Substitutions in a nanobody designed against a TerB family protein

Target, a tellurite resistance TerB family protein from Actinomycetes (possibly one domain of it): MAFLNRLISNATSISRLLESAPKWREQLLAKRNELRGGTFRDATMGICALVAAADGGIDPQERMRVAQLIGADPVLQHFPTDELRTLFEDNCNRITMDPAFGRAYVMQQIAKATGKSTEARAVVQMGIMIGNADGNFDAQEIAAVKEACQVLHLDPQEFGL

Starting nanobody (VHH): QVQLVESGGGSVQAGGSLRLSCAASGQIHGAPILGWFRQAPGKEREGVAALNVSVGRKYYADSVKGRFTVSLDNAKNTVYLQMNSLKPEDTALYYCAAEVEVKDDGGRSTYEMYWGQGTQVTVSA

Here is the predicted structure of the unmutated complex.
């Protein structure tokens, strides 16, 4: 019941995201060979941690689920899995142990993609996909992605937010 | 390499205000994260406020939101913490902190934290 009620309460937002997700996913996959740089890696691991920690950052099962998705995603295939996992876990630890400096640090990592239009959009889309991985993209996760959009100088409405 | 010196601590009654200052000297390259930590007796050090210079955003611990404000005077290389509506639980040793990106020969980044010596804030009931 709680899971279904959350889906119903977020229906408009989720519906808009789902309508756009196949297009962005296909476009993102088509561009994955352009997404090889350390700025994209760092910014993506930043937004993944921001979204994973949006619900309080205390749920080890959520952190493990996101880490598994990161390791399996073809968009991230150019990066060693252990490198991605280390960056993601460091970002998560910073946010949970020190919310003021940790959040500032993670936003600085995300900001590395600013001015690289393809990378910046890919970072936001990866955050949306991670947040929606279990079909439960809630208001706190949406707010986290919106903050990342502001840092990247992107309009959240471009992504159905 | 970076030196941070706090001032402005002291004793105040609950509901009062204090402003802490942190003079930074030495070489701060790039856009650091600047801010404040505190450590109460018997507790671990906790981040209180951070100013992300590169993106121009401020972040606060939940316990101080709406009461504390971090700011930077670039001309004086001075970071401030304005503390309003102080409570006894704000009693702590307050440290100025700077997190600075350091790049190696290969261009990879690490981040190093620099600390001041601390200034005591005591809030009496």
């Amino acid at each position: 019941m709680a899971f279904l009620n959350r889906l119903i309460s977020n229906a408009t937002s989720i519906s808009r995201l789902l309508e756009s997700a196949p297009k962005w996913r296909e476009q993102l996959l088509a561009k994955r060979n352009e997404l090889r740089g350390g700025t994209f890696r760092d910014a993506t691991m930043g937004i993944c941690a921001l979204v994973a920690a949006a619900d309080g950052g205390i749920d080890p099962q959520e952190r493990m689920r996101v880490a598994q998705l990161i390791g399996a995603d073809p968009v991230l295939q150019h990066f060693p899995t252990d490198e991605l996992r280390t960056l993601f876990e460091d970002n998560c630890n910073r946010i949970t142990m020190d919310p003021a400096f940790g959040r500032a640090y993670v936003m600085q990592q995300i900001a590395k993609a600013t001015g690289k239009s393809t990378e910046a959009r890919a970072v936001v889309q990866m955050g949306i996909m991670i947040g929606n991985a279990d079909g439960n993209f809630d208001a706190q996760e949406i707010a986290a992605v919106k903050e990342a959009c502001q840092v990247l100088h992107l309009d959240p409405q471009e992504f159905g937010l | 390499q970076v030196q941070l010196v706090e001032s402005g601590g002291g004793s105040v009654q609950a509901g009062g205000s204090l402003r802490l200052s942190c003079a930074a000297s030495g070489q701060i390259h790039g856009a650091p994260i600047l801010g404040w930590f505190r450590q109460a007796p018997g507790k671990e050090r906790e981040g209180v406020a951070a100013l992300n210079v590169s993106v121009g955003r401020k972040y606060y611990a939940d316990s101080v939101k709406g009461r504390f404000t971090v700011s930077l005077d670039n001309a004086k290389n001075t970071v401030y913490l304005q503390m309003n509506s102080l409570k006894p639980e704000d009693t702590a040793l307050y440290y100025c902190a700077a997190e600075v990106e350091v790049k190696d020969d290969g261009g990879r980044s690490t981040y190093e934290m620099y600390w001041g010596q601390g200034t005591q804030v005591t809030v009496s009931a």

The site is mostly helical. It centres on the target's stretch from Asp98 to Lys112, with Arg94 nearby and a second patch formed by Glu147, Gln150 and Val151. The starting binder meets it with all three CDR loops and part of the framework. Residues are numbered sequentially along each chain, not by an antibody scheme.

All structures and binding effects described here are predicted, not measured. Each mutant is made from the current lead and compared with it, beginning with the starting nanobody.

1. I33V shortens the binder's Ile33, a CDR1 residue that rests against the target's Phe101, Ala104, Tyr105 and Gln108. Is this mutant predicted to bind worse than the current lead? Result: Yes, far worse. No reliable bound arrangement emerges, so there are no new contacts to inspect. Valine is only one carbon smaller, which suggests that this largely hydrophobic patch needs the full reach of isoleucine.

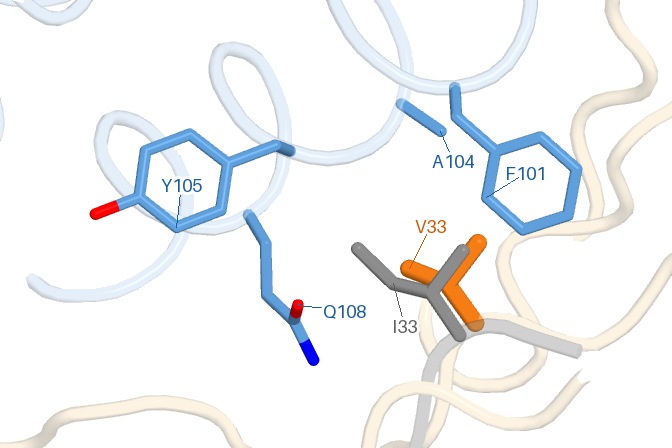
I33V with the target's Phe101, Ala104, Tyr105 and Gln108, showing the old side chain in gray, the new one in orange and target residues in blue. Throughout, dashed lines are the polar contacts of just the one model drawn; the discussion ignores those that don't recur across predictions.

2. E99I replaces the binder's Glu99, which forms a salt bridge from CDR3 to the target's Arg94. Is the mutant a predicted improvement over the current lead? Result: No, it is a step backward. Ile99 lies against the target's Phe101, but the salt bridge is gone. The added hydrophobic contact apparently cannot make up for the lost charge pair.

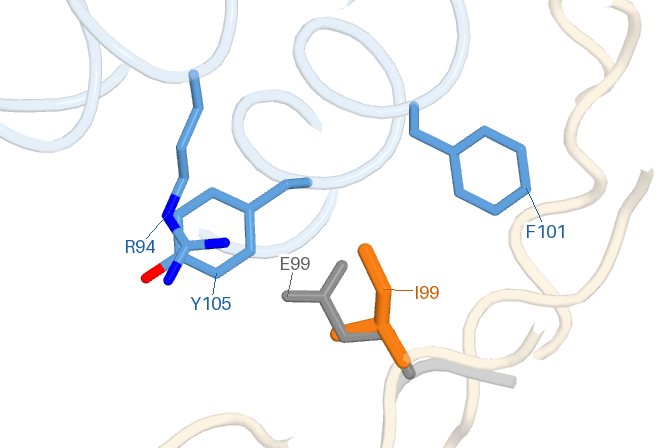
E99I with the target's Arg94, Phe101 and Tyr105.

3. S54K puts a long, positive side chain in place of the binder's Ser54, a CDR2 residue that only grazes the target's Gln108. Would swapping the current lead for this mutant be expected to improve binding? Result: No, it is a large setback. Lys54 merely brushes the target's Ala111, and the binder shifts on the target. Lysine finds no acidic partner, and its length may disturb the seating of the loop.

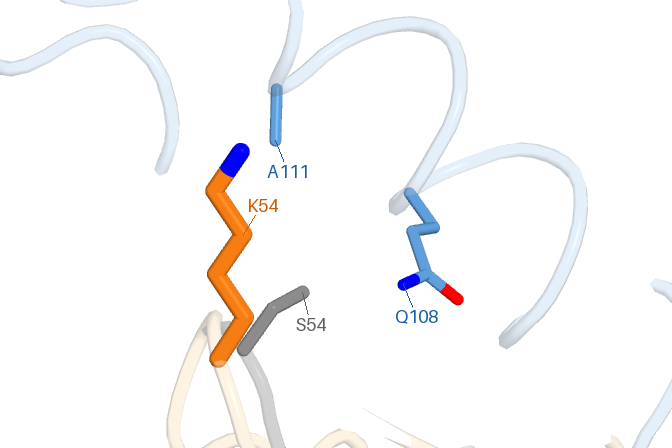
S54K with the target's Gln108 and Ala111.

4. A31R enlarges the binder's Ala31 in CDR1, whose backbone hydrogen-bonds to the target's Gln108. Does it make the nanobody a better predicted binder? Result: No, a much worse one. The backbone bond survives and the arginine adds nothing, so the contacts do not explain the drop. An unpaired positive charge near the target's Lys112 is one possible cause.

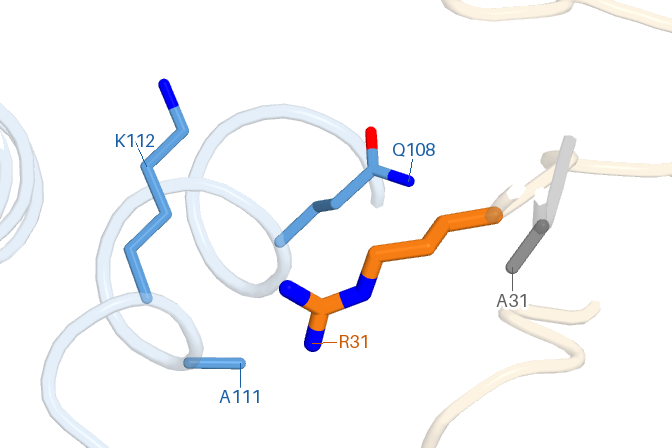
A31R with the target's Gln108, Ala111 and Lys112.

5. A50Y introduces an aromatic ring at the binder's Ala50, a CDR2 residue nestled against the target's Ala100 and Phe101. Is that good or bad for predicted binding? Result: Very bad. The mutant cannot be placed on the target with confidence. Alanine's methyl group already reaches the target, so there is probably no room for tyrosine.

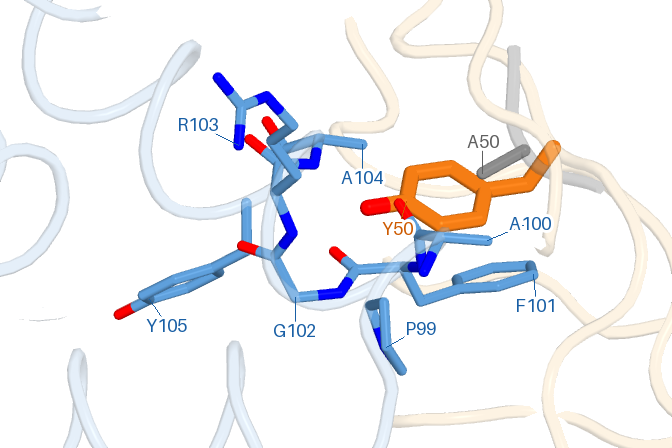
A50Y laid onto the earlier design's pose, with the target's Pro99 through Tyr105.

6. V55T changes the binder's Val55, which touches the target's Val151 from CDR2. How would you characterise its predicted impact on the bound state? Result: The bound state is strongly destabilised, and no dependable pose is found. Threonine has nearly the shape of valine but trades a methyl for a hydroxyl. The likely problem is polarity, since the side chain of the target's Val151 offers no hydrogen bond in return.

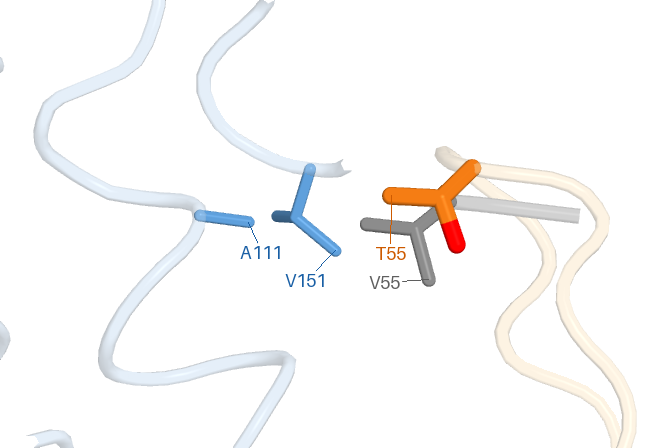
V55T with the target's Ala111 and Val151.

7. A50V adds two methyl groups to the binder's Ala50, beside the target's Ala100 and Phe101. Is this mutant predicted to bind worse than the current lead? Result: Yes, worse. Val50 keeps both contacts and also reaches the target's Ala104, while the backbone of the binder's Gly47 gains a hydrogen bond to the target's Asp98. More contacts need not mean a better fit: as with tyrosine, the extra bulk probably crowds a tight spot.

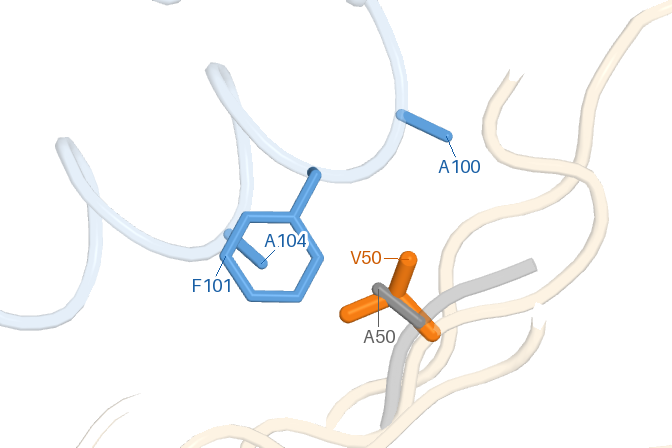
A50V with the target's Ala100, Phe101 and Ala104.

8. P32V replaces the binder's Pro32, a CDR1 residue with no lasting contact with the target. Is the mutant a predicted improvement over the current lead? Result: Yes, an improvement, and it becomes the current lead. Val32 settles against the target's Gln108, while the binder's Ala31 loses its hydrogen bond to that residue and Ile33 loses contact with it. The binder's Gly47 gains a backbone hydrogen bond to the target's Asp98. Removing proline's constraint may let CDR1 sit more comfortably. The Gly47 bond is unlikely to be the whole explanation, since A50V has it too.

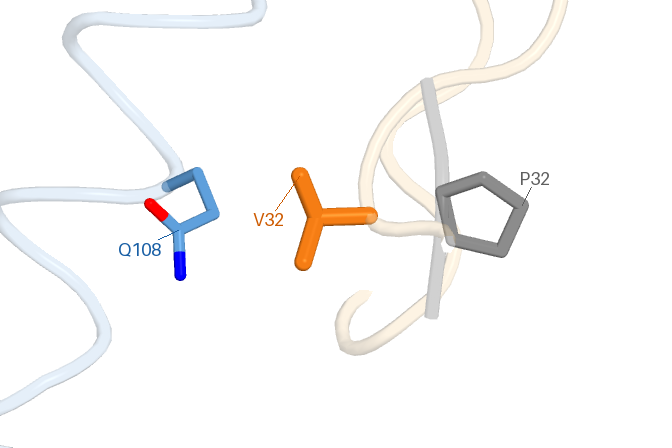
P32V with the target's Gln108.

9. E101Q removes the charge from the binder's Glu101, a CDR3 residue in light contact with the target's Gln108 and Lys112. Would swapping the current lead, now carrying Val32, for this mutant be expected to improve binding? Result: No, it is a major setback. Gln101 makes no consistent contact with the target. The two side chains are similar in size, so the loss probably reflects attraction between glutamate and the target's Lys112, which can act without close packing.

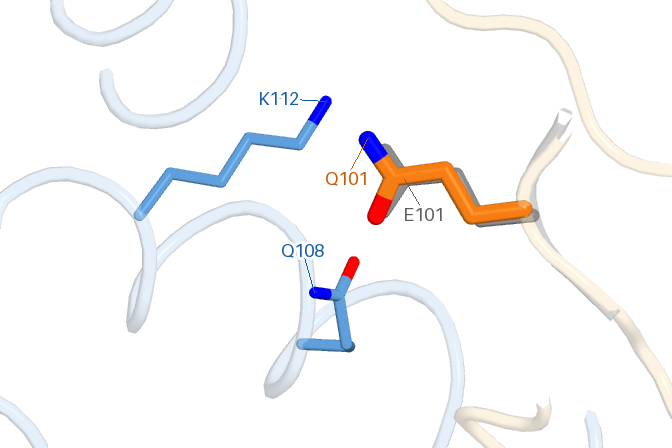
E101Q with the target's Gln108 and Lys112.

10. I33V is now made alongside Val32, in a lead whose Ile33 touches the target's Phe101, Ala104 and Tyr105. Does it make this nanobody a better predicted binder? Result: No, a worse one, though the penalty is smaller than before. Val33 keeps those partners, and the binder's Asn52 gains a hydrogen bond to the target's Gln108. However, the binder's Gly47 loses its bond to the target's Asp98, and its Tyr59 loses contact with the target's Met107. The shorter side chain may fill the patch less well and unsettle contacts elsewhere.

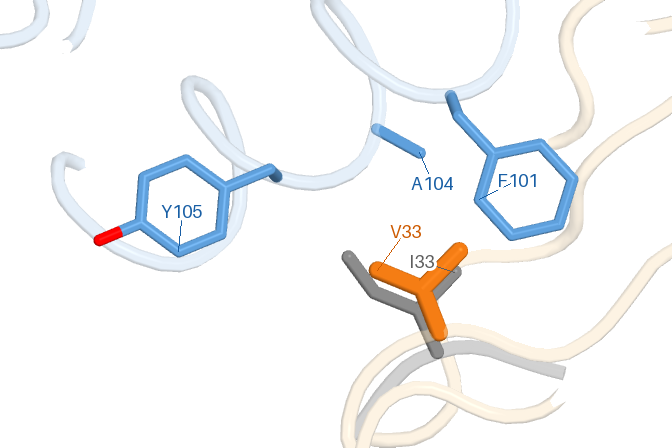
I33V with the target's Phe101, Ala104 and Tyr105.

11. E99I is also made alongside Val32, where the binder's Glu99 still pairs with the target's Arg94. Is it good or bad for predicted binding? Result: Very bad. The salt bridge is lost, and this time Ile99 only skims the target's Phe101. A new hydrogen bond from the binder's Asn52 to the target's Gln108 does not compensate. Both backgrounds point to a need for the negative charge.

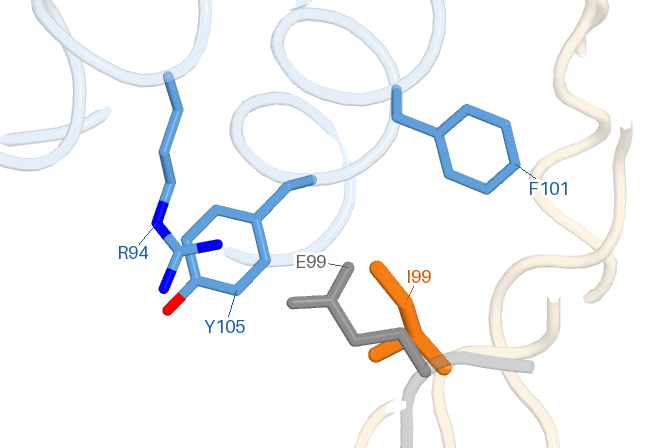
E99I with the target's Arg94, Phe101 and Tyr105.

12. I33F places an aromatic ring where the binder's Ile33 meets the target's Phe101, Ala104 and Tyr105. How would you characterise its predicted impact on the bound state? Result: The bound state is strongly destabilised, with no trustworthy pose. Aromatic neighbours do not guarantee room for another ring. With valine apparently too short and phenylalanine probably too bulky, the patch seems to select for shape as well as hydrophobicity.

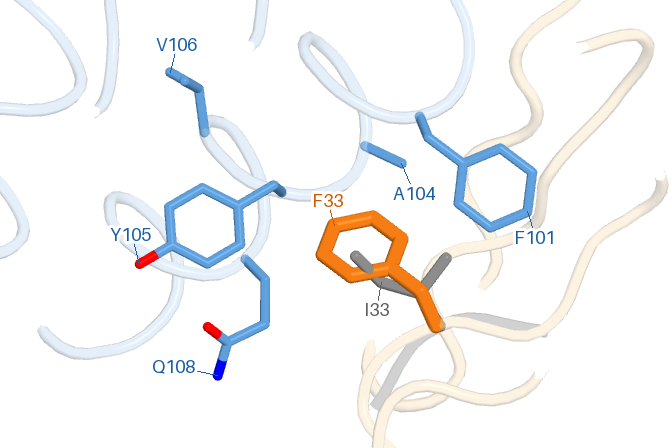
I33F laid onto the earlier design's pose, with the target's Phe101, Ala104, Tyr105, Val106 and Gln108.

13. A50T gives a branched, polar side chain to the binder's Ala50, which in the current lead touches the target's Phe101. Is this mutant predicted to bind worse than the lead? Result: Yes, far worse. The model finds no convincing way to dock it. Every replacement tried here is larger than alanine, so crowding is the likely common cause, and threonine may pay extra for burying a hydroxyl.

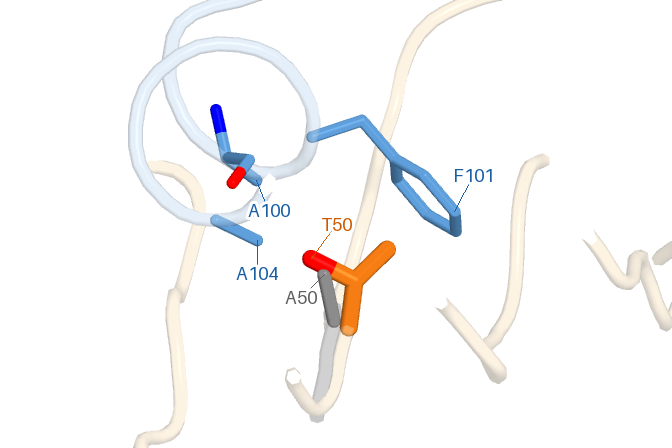
A50T laid onto the earlier design's pose, with the target's Ala100, Phe101 and Ala104.

14. E99G removes the side chain of the binder's Glu99, the salt-bridge partner of the target's Arg94. Is the mutant a predicted improvement over the current lead? Result: No, it is a long step backward. Gly99 has no stable contact with the target, and the binder's Tyr111 loses its hydrogen bonds to the target's Gln109 and Lys112. The target's Gln108 gains contact with Tyr111 and a hydrogen bond from the binder's Asn52. As with isoleucine, the missing salt bridge is the likely cost, and glycine may also loosen CDR3.

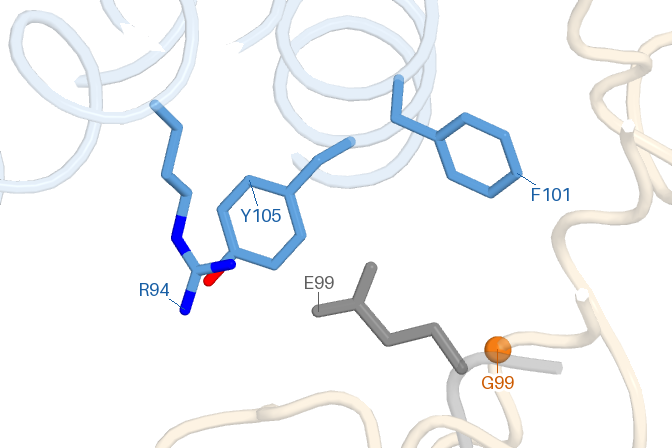
E99G with the target's Arg94, Phe101 and Tyr105.

15. A97T enlarges the binder's Ala97, which sits against the target's Phe101 at the base of CDR3. Would swapping the current lead for this mutant be expected to improve binding? Result: No, it is a lateral change, and the lead keeps Ala97. Thr97 touches the target's Phe101 only lightly. This position seems more forgiving than the binder's position 50, although both face the same ring.

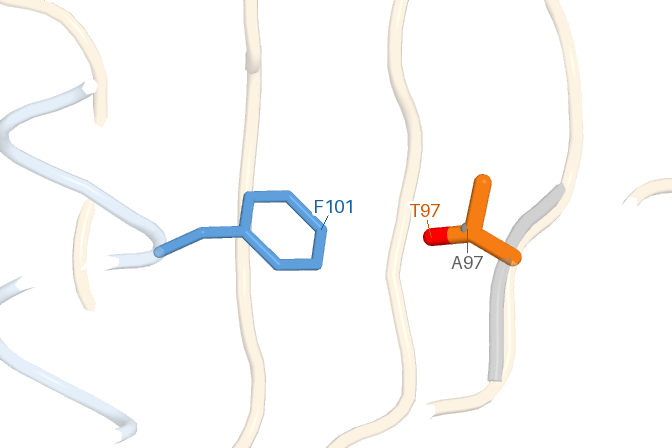
A97T with the target's Phe101.

16. R108Y replaces the binder's Arg108, a CDR3 residue with no persistent target contact in the current lead. Does it make the nanobody a better predicted binder? Result: No, a much worse one. Tyr108 makes only glancing contact with the target's Arg41, which does not account for so large a loss. The arginine may contribute through longer-range attraction or by supporting the shape of the loop.

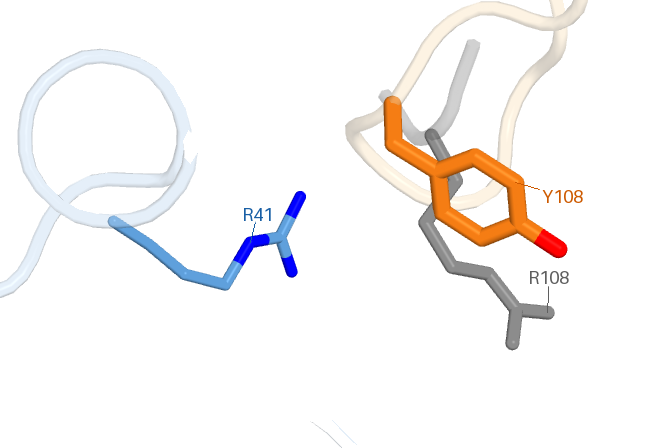
R108Y with the target's Arg41.

17. N52V replaces the binder's Asn52, a CDR2 residue that hydrogen-bonds to the backbone of the target's Ala104. Is that good or bad for predicted binding? Result: Good, and the mutant becomes the current lead. Val52 gives up the hydrogen bond and fits against the target's Ala104 and Gln108, while the binder's Arg57 gains contact with the target's Val151. A compact nonpolar group probably suits this helix face better than an amide, which is costly to strip of water.

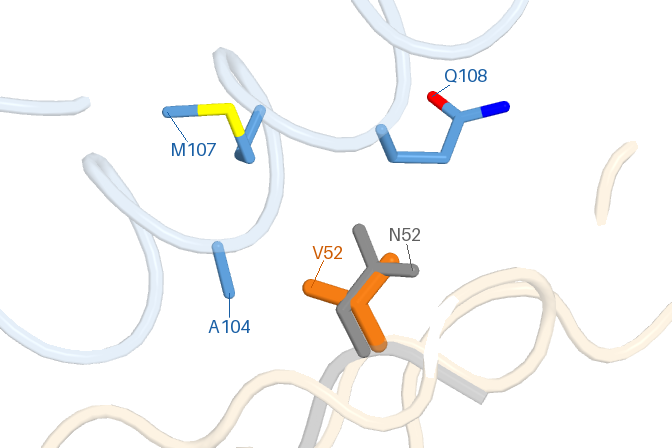
N52V with the target's Ala104, Met107 and Gln108.

The best design overall carries P32V and N52V. It is predicted to bind far better than the starting nanobody, and its interface is modelled with confidence.

Final nanobody: QVQLVESGGGSVQAGGSLRLSCAASGQIHGAVILGWFRQAPGKEREGVAALVVSVGRKYYADSVKGRFTVSLDNAKNTVYLQMNSLKPEDTALYYCAAEVEVKDDGGRSTYEMYWGQGTQVTVSA

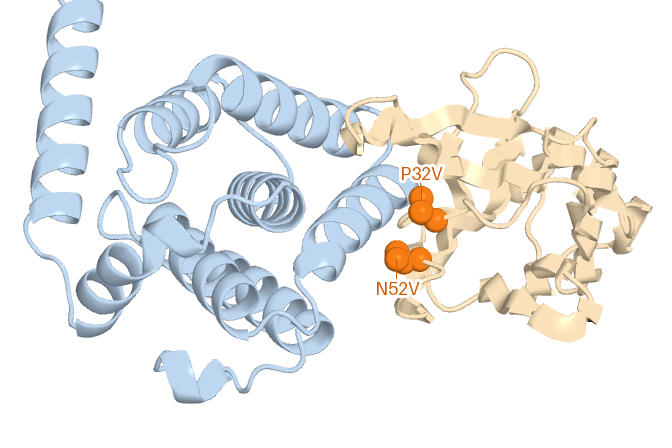
The whole final complex, with the target in pale blue, the binder in pale orange and the side chains that differ from the start as orange spheres.

What this target wants from a binder, according to the predictions, is a closely fitted hydrophobic centre. The target's Phe101 is surrounded by the binder's Ile33, Phe37, Ala50, Ala97 and Met113. Isoleucine is favored at 33 and alanine at 50, while 97 tolerates threonine. Valines at the binder's positions 32, 52 and 55 supply compact nonpolar contacts with the target's Gln108, Ala104 and Val151.

Around that centre, the predictions favor complementary charges. In the final model, the binder's Glu99, Glu101 and Arg108 form salt bridges with the target's Arg94, Lys112 and Glu83 respectively, although Arg108 also lies near the like-charged Arg41 of the target. The binder's Arg57 and Tyr59 engage the target's Glu147, and its Tyr111 hydrogen-bonds to the target's Gln109 and Lys112. These last three binder residues, like Phe37 and Met113, are never substituted, so their importance is inferred from contacts alone.

On the binder, the predictions argue against adding bulk at 50, shrinking or enlarging Ile33, placing a hydroxyl at 55, putting long positive side chains at 31 or 54, and removing the charges at 99, 101 or 108.